An isoleucine exposed on a short helix of gluconokinase, from a Rhodospirillaceae bacterium, offers a hydrophobic foothold amid charged side chains. A helical minibinder of 74 residues covers this site. None of these designs has been made or assayed, so all structures and binding effects are predictions.

Target sequence: MIIIIMGVSGSGKTTIGIELSKKLGFRFLEGDDFHPPENIIKMKNGVALTDQDRMPWLKTIVSKCEHEIKKGNDLVIACSALKKSYRLVLNNGFEHRFIHLKGDITTIKNRMLGRDHFMPIQLIDSQFATLETPSKDENSISIDIKLPVNNQIEEIVSHLNLTRPVC

Starting binder: DEEELTREEKEFLRRMMSKDSLEEALRYMERLAKRFVRENGLSEKEYDEIRRNNLRFLYRFYRRRRERRLREAA

In silico complex, binder last:
């Protein structure tokens, strides 16, 4: 089983992903670890990634998922997965769930201004412009990022217990 | 303003990325910095600051990745 924690930068994907993986006994993968260096530098300099920039990155994530599933591991993955086309690449025929950490742009920008964070505000605007909210048929739920982390985890676990996997 | 990477820090990047991948990333960063300088009319000093900031950021990225992997292996 693969759980993909998705959302814009600053939504808490890594925090939620780590805590959920501990709760479930799943392995955690940080999607940002698999970016090629060019993408890392683009993001640092406030240059929005294109679809062409993202596709090799997404394919690397899928390859890692396939490797772990073959070992018998279940996964939690932090990956922005902002477009449906990216989510289709990530949905590689394995049992999966998308968990959308949803926040409005003001909340996200305020979180980023309140931290020692070097991410340009322009990049956040680009991410919201890119975001295609998951539809009902993508086996996804939305979680409000304003909730405390523990409450977000409880909602995710409740959803997983009430729903059957989609393949 | 970031400091120049030390010899040890550059060798760390080479190990994390391979020599060829690091050289390609360095060429890309140089092209991006030159474009930014040209478009905004910046000085040679400001170009060098952008270059150093990009290298330090790349180093920190791979440093954090390595540290997380070591914690996961423990």
């Amino acid at each position: 089983m693969i759980i993909i924690i998705m959302g814009v930068s600053g939504s808490g994907k890594t925090t939620i992903g780590i805590e959920l993986s501990k709760k479930l006994g799943f392995r955690f993968l940080e999607g940002d670890d698999f970016h090629p260096p060019e993408n890392i530098i683009k993001m640092k300099n406030g240059v929005a990634l294109t679809d062409q920039d993202r596709m090799p990155w997404l394919k690397t994530i899928v390859s890692k998922c396939e490797h772990e599933i073959k070992k018998g591991n279940d996964l939690v993955i932090a990956c922005s997965a902002l477009k449906k086309s990216y989510r289709l690449v990530l949905n590689n025929g394995f049992e999966h769930r998308f968990i959308h950490l949803k926040g409005d742009i003001t909340t996200i920008k305020n979180r980023m201004l309140g931290r020692d964070h070097f991410m340009p505000i322009q990049l956040i605007d680009s991410q919201f412009a890119t975001l295609e909210t998951p539809s009902k048929d993508e086996n996804s739920i939305s979680i409000d990022i304003k909730l405390p982390v523990n409450n977000q985890i409880e909602e995710i676990v409740s959803h997983l217990n009430l729903t059957r996997p989609v393949c | 303003d970031e400091e120049e990477l030390t010899r040890e820090e550059k060798e760390f990047l080479r190990r994390m990325m391979s020599k060829d991948s690091l050289e390609e990333a360095l060429r890309y960063m140089e092209r991006l910095a030159k474009r930014f300088v040209r478009e905004n009319g910046l000085s040679e000093k400001e170009y060098d600051e952008i270059r150093r900031n990009n290298l330090r950021f790349l180093y920190r990225f791979y440093r954090r990745r390595r540290e997380r992997r070591l914690r996961e292996a423990a």

That isoleucine is the target's I41, with P37 and I40 nearby. The binder's second and third helices cover this patch, and the third continues toward the target's acidic D33 and E30. Each mutant carries replacements in the binder and is compared with the template, the best design so far.

## Mutant 1: E24R/F57H

The binder's E24, on helix 2, lies near the target's like-charged E38, while F57, on helix 3, rests against the target's I40, K44 and F118. The mutant is predicted to bind more tightly and becomes the template. R24 forms a salt bridge with E38, and H57 keeps K44 and F118 but leaves I40. Turning repulsion into attraction is the likeliest benefit, though the two replacements are not separated.

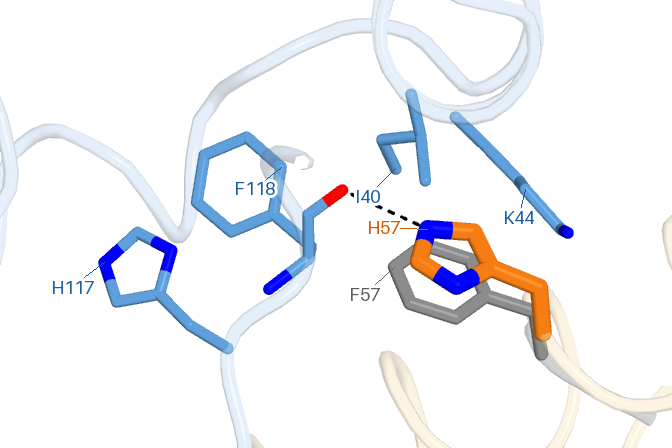
F57H beside the target's I40, K44 and F118, with the old side chain gray, the new one orange and target residues blue. Dashes in these pictures mark polar contacts in a single prediction; only those that persist from model to model count as bonds in the text.

## Mutant 2: F61W/R68W

On helix 3, F61 touches the target's D32, D33 and I40, and R68 lies against E30 while forming a salt bridge with D33. Predicted affinity is far lower. The model finds no reliable placement for the binder, so new contacts cannot be read. Two bulky indoles may suit this acidic stretch poorly.

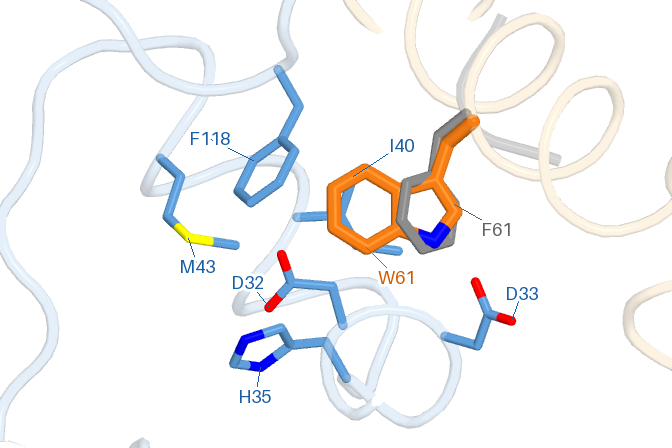
F61W with the target's D32, D33, I40 and F118.

## Mutant 3: R24Y/H57V

R24 pairs with the target's E38, and H57 leans on K44 and F118. The modelled interface deteriorates sharply, leaving the binding position uncertain. Tyrosine cannot supply the positive charge, and valine is short and less comfortable in a helix; either could matter.

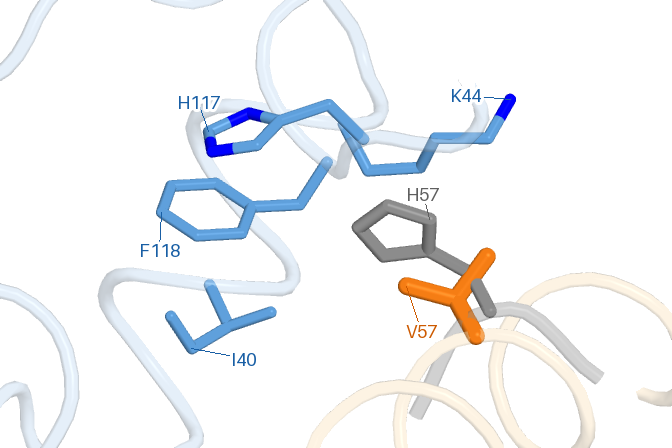
H57V near the target's I40, K44 and F118.

## Mutant 4: I50L/F61H

I50, on helix 3, only grazes the target's N45, while F61 meets D32, D33 and I40. This pair is expected to help, and both replacements enter the template. L50 remains peripheral, and H61 touches D33 and I40 but not D32. A smaller, polar ring may sit better beside the aspartates, and leucine may steady the helix.

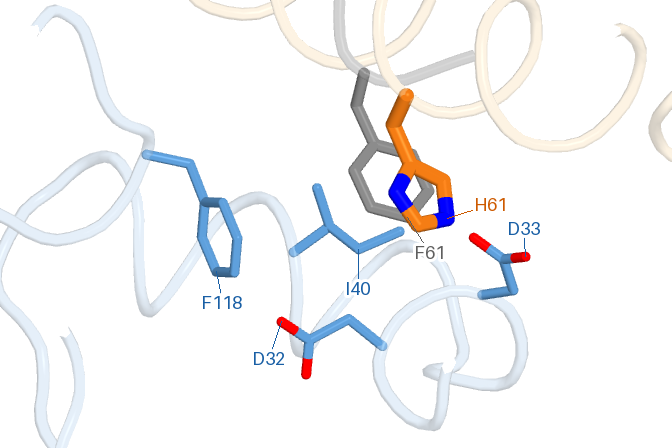
F61H among the target's D32, D33, I40 and F118.

## Mutant 5: S21W/Y62M

S21, on helix 2, brushes the target's P37, and Y62, on helix 3, lightly touches H35, P37 and I40. The mutant is predicted to bind more weakly. W21 lies against the target's P36 and P37, but M62 makes no lasting contact, and the binder's M17 and L58 lose P37. The tryptophan may displace existing packing.

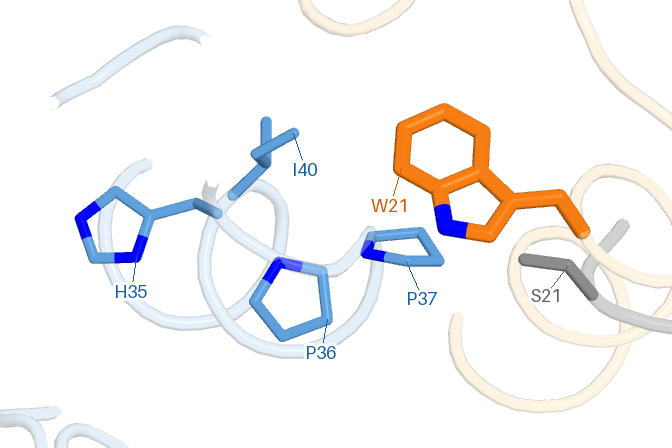
S21W with the target's H35, P36, P37 and I40.

## Mutant 6: M17I/R65D

The binder's loop residue M17 rests on the target's P37. R65, on helix 3, lies against D33 and hydrogen-bonds to its backbone. Together the replacements are expected to hurt badly. I17 retains P37, whereas D65 loses the hydrogen bond and brings negative charge up to D33. That repulsion probably outweighs the packing that the binder's S21 and Y62 gain.

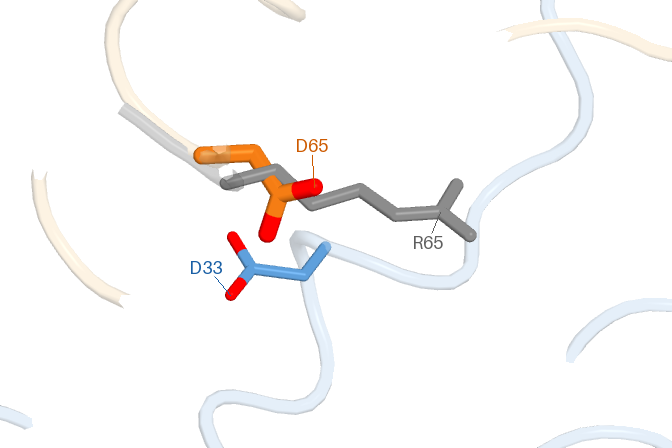
R65D next to the target's D33.

## Mutant 7: Y62D/R68V

Y62 skims the target's H35, P37 and I40, and R68 engages E30 and D33. Predicted affinity is much lower, and no dependable binding arrangement emerges. Adding an acid while removing a base may make helix 3 a poorer partner for this acidic surface.

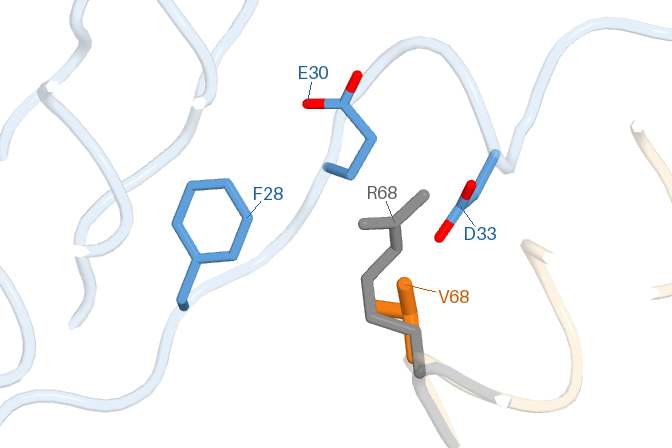
R68V, overlaid on the template's pose, with the target's F28, E30 and D33.

## Mutant 8: L50K/R68A

L50 sits at the fringe of the target's N45, while R68 holds its salt bridge to D33 and touches E30. The mutant is predicted to bind far more weakly. K50 gains a hydrogen bond to N45, and A68 has no stable contact. The lost bridge is one candidate cause; another is placing lysine near the target's basic K44.

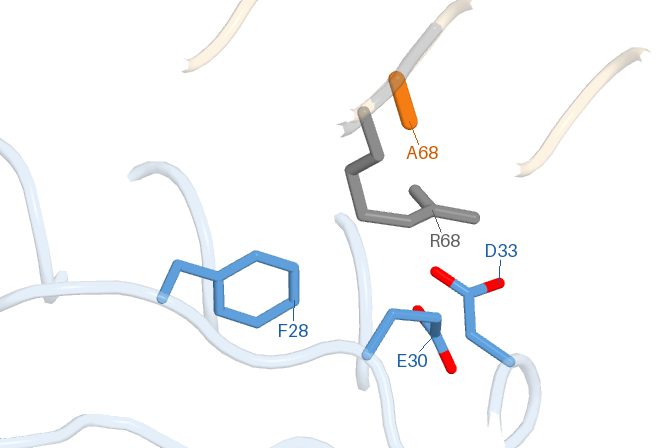
R68A with the target's F28, E30 and D33.

## Mutant 9: L58I/R65Y

L58, on helix 3, covers the target's P37 and I40, and R65 hydrogen-bonds to the backbone of D33. The modelled interface deteriorates markedly. I58 shifts to I41, and Y65 touches D33 without the hydrogen bond. Altered hydrophobic fit and the missing positive charge could both contribute.

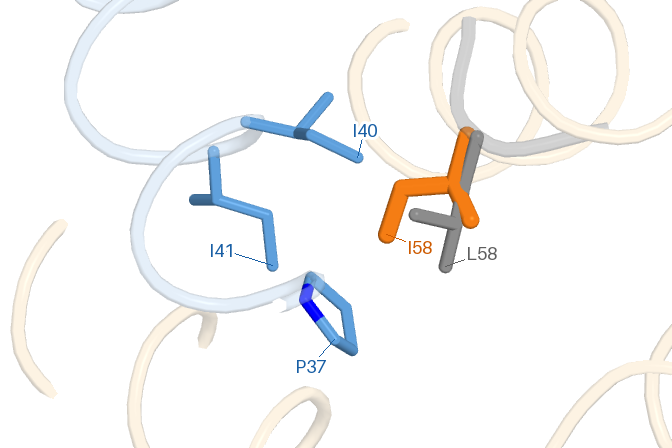
L58I against the target's P37, I40 and I41.

## Mutant 10: R24F/H57L

R24 supplies the salt bridge to the target's E38, and H57 contacts K44 and F118. These replacements are expected to hurt severely, and the model cannot settle on a pose. As in mutant 3, position 24 loses its charge and position 57 its ring, so their effects remain entangled.

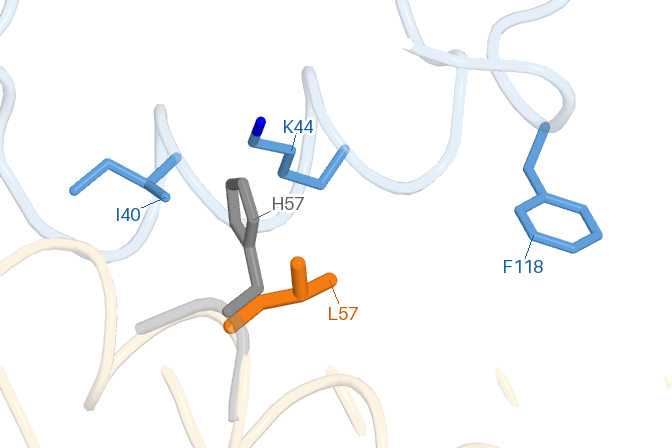
H57L near the target's I40, K44 and F118.

## Mutant 11: S21T/R68A

S21 is at the edge of the target's P37, and R68 reaches E30 and D33. Predicted affinity is essentially unchanged, and the template stays. T21 rests on P37, while A68 again has no stable contact. The binder's R24 gains packing on E38, and its Y28 loses K42. The bridge from R68 thus seems dispensable here, which casts suspicion on L50K in mutant 8, although T21 may be compensating.

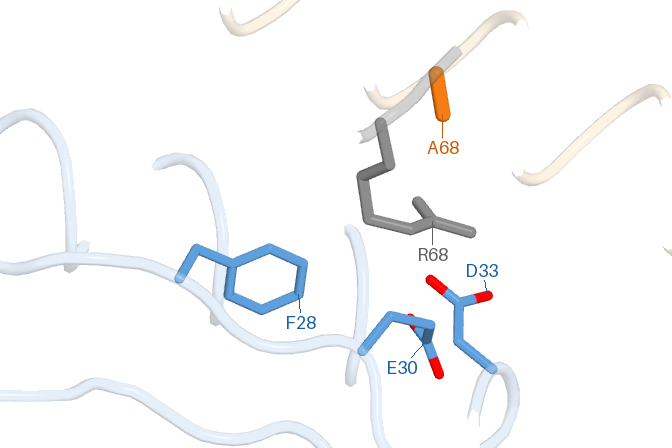
R68A beside the target's F28, E30 and D33.

## Mutant 12: Y62N/R68M

Y62 makes glancing contact with the target's H35, P37 and I40, while R68 pairs with D33 and touches E30. The mutant is predicted to bind much more weakly, with no trustworthy pose. Since alanine can be tolerated at 68, losing the tyrosine may matter more than its light contacts suggest.

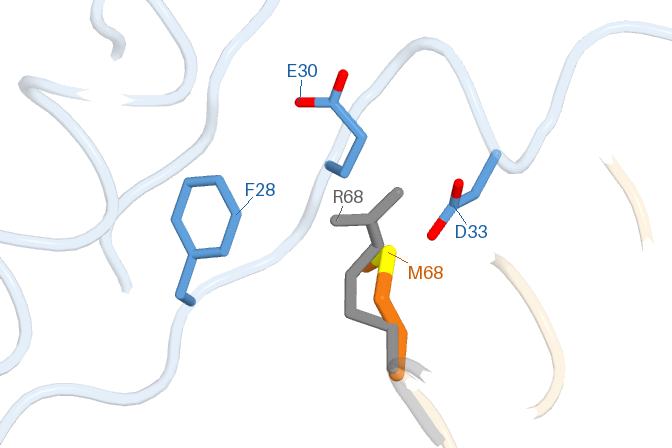
R68M, superimposed on the template's pose, with the target's F28, E30 and D33.

## Mutant 13: L32N/R65N

The binder's L32, on helix 2, lies against the target's N45, and R65 hydrogen-bonds to the backbone of D33. Predicted affinity is far lower. N32 hardly reaches N45, yet N65 preserves the hydrogen bond. The arginine's charge or length may therefore count, or the cost may lie in losing the leucine's packing.

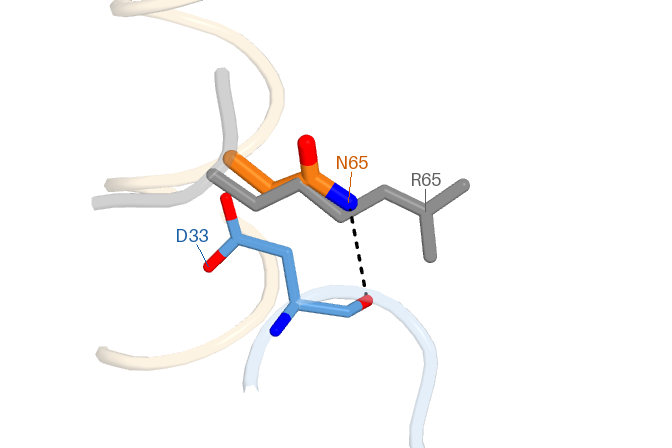
R65N beside the target's D33.

## Mutant 14: N53E/E72Q

On helix 3, N53 just touches the target's K44, and E72 forms a salt bridge with the target's R27. The modelled interface improves, making this the template. E53 stays marginal, while Q72 trades the bridge for a hydrogen bond to the backbone of the target's F28. A neutral amide may suit this strand near acidic E30, and E53 may feel a loose attraction to K44.

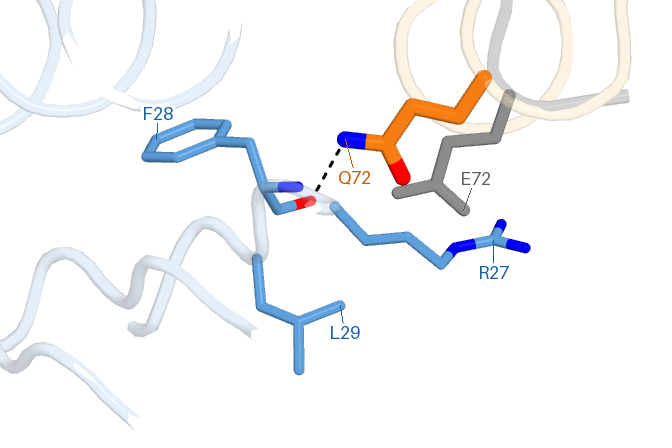
E72Q alongside the target's R27, F28 and L29.

## Mutant 15: R24E/Y28K

On helix 2, R24 pairs with the target's E38, and Y28 spans E38, I41 and K42. The combination is expected to hurt. E24 restores the repulsion, and K28 touches only E38. The binder's L32 gains packing on K42 and its N54 a hydrogen bond to K44, apparently too little to offset the lost bridge and aromatic cover.

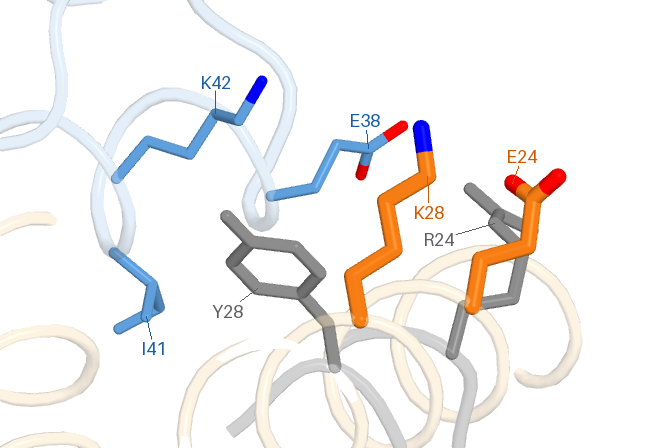
Y28K and R24E facing the target's E38, I41 and K42.

## What the target wants

The best design is mutant 14, which carries E24R/I50L/N53E/F57H/F61H/E72Q and is predicted to bind far more tightly than the start, with a confidently modelled interface.

Final binder: DEEELTREEKEFLRRMMSKDSLERALRYMERLAKRFVRENGLSEKEYDELRRENLRHLYRHYRRRRERRLRQAA

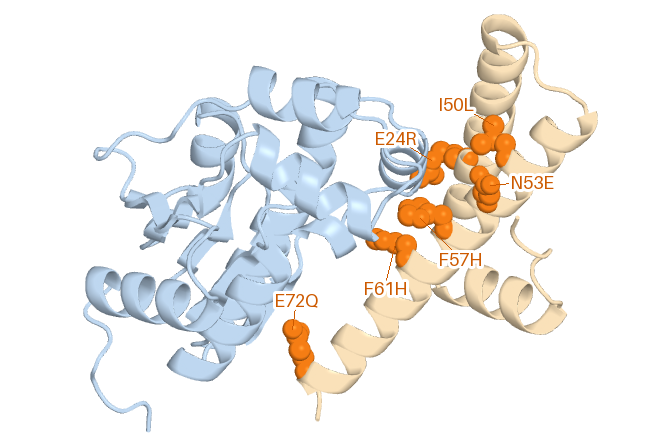
The final complex, with the target pale blue, the binder pale orange and side chains that differ from the start as orange spheres.

The predictions favor hydrophobic cover of the target's P37, I40 and I41, supplied by the binder's M17, A25, Y28, M29 and L58. The target's N45 takes packing from the binder's L32 and F36 and a hydrogen bond from N54. Around this core, the favored binder has arginine at 24 facing E38, arginine at 65 facing D33, histidines at 57 and 61, and glutamine at 72 for the target's F28 backbone. R68 bridges to D33 but appears less essential.

The models argue against acids facing E38 or D33, aliphatic side chains at 57, lysine at 50, tryptophan at 21 or 61, and replacing Y62. Every replacement came paired with another, so these single-position preferences remain inferences.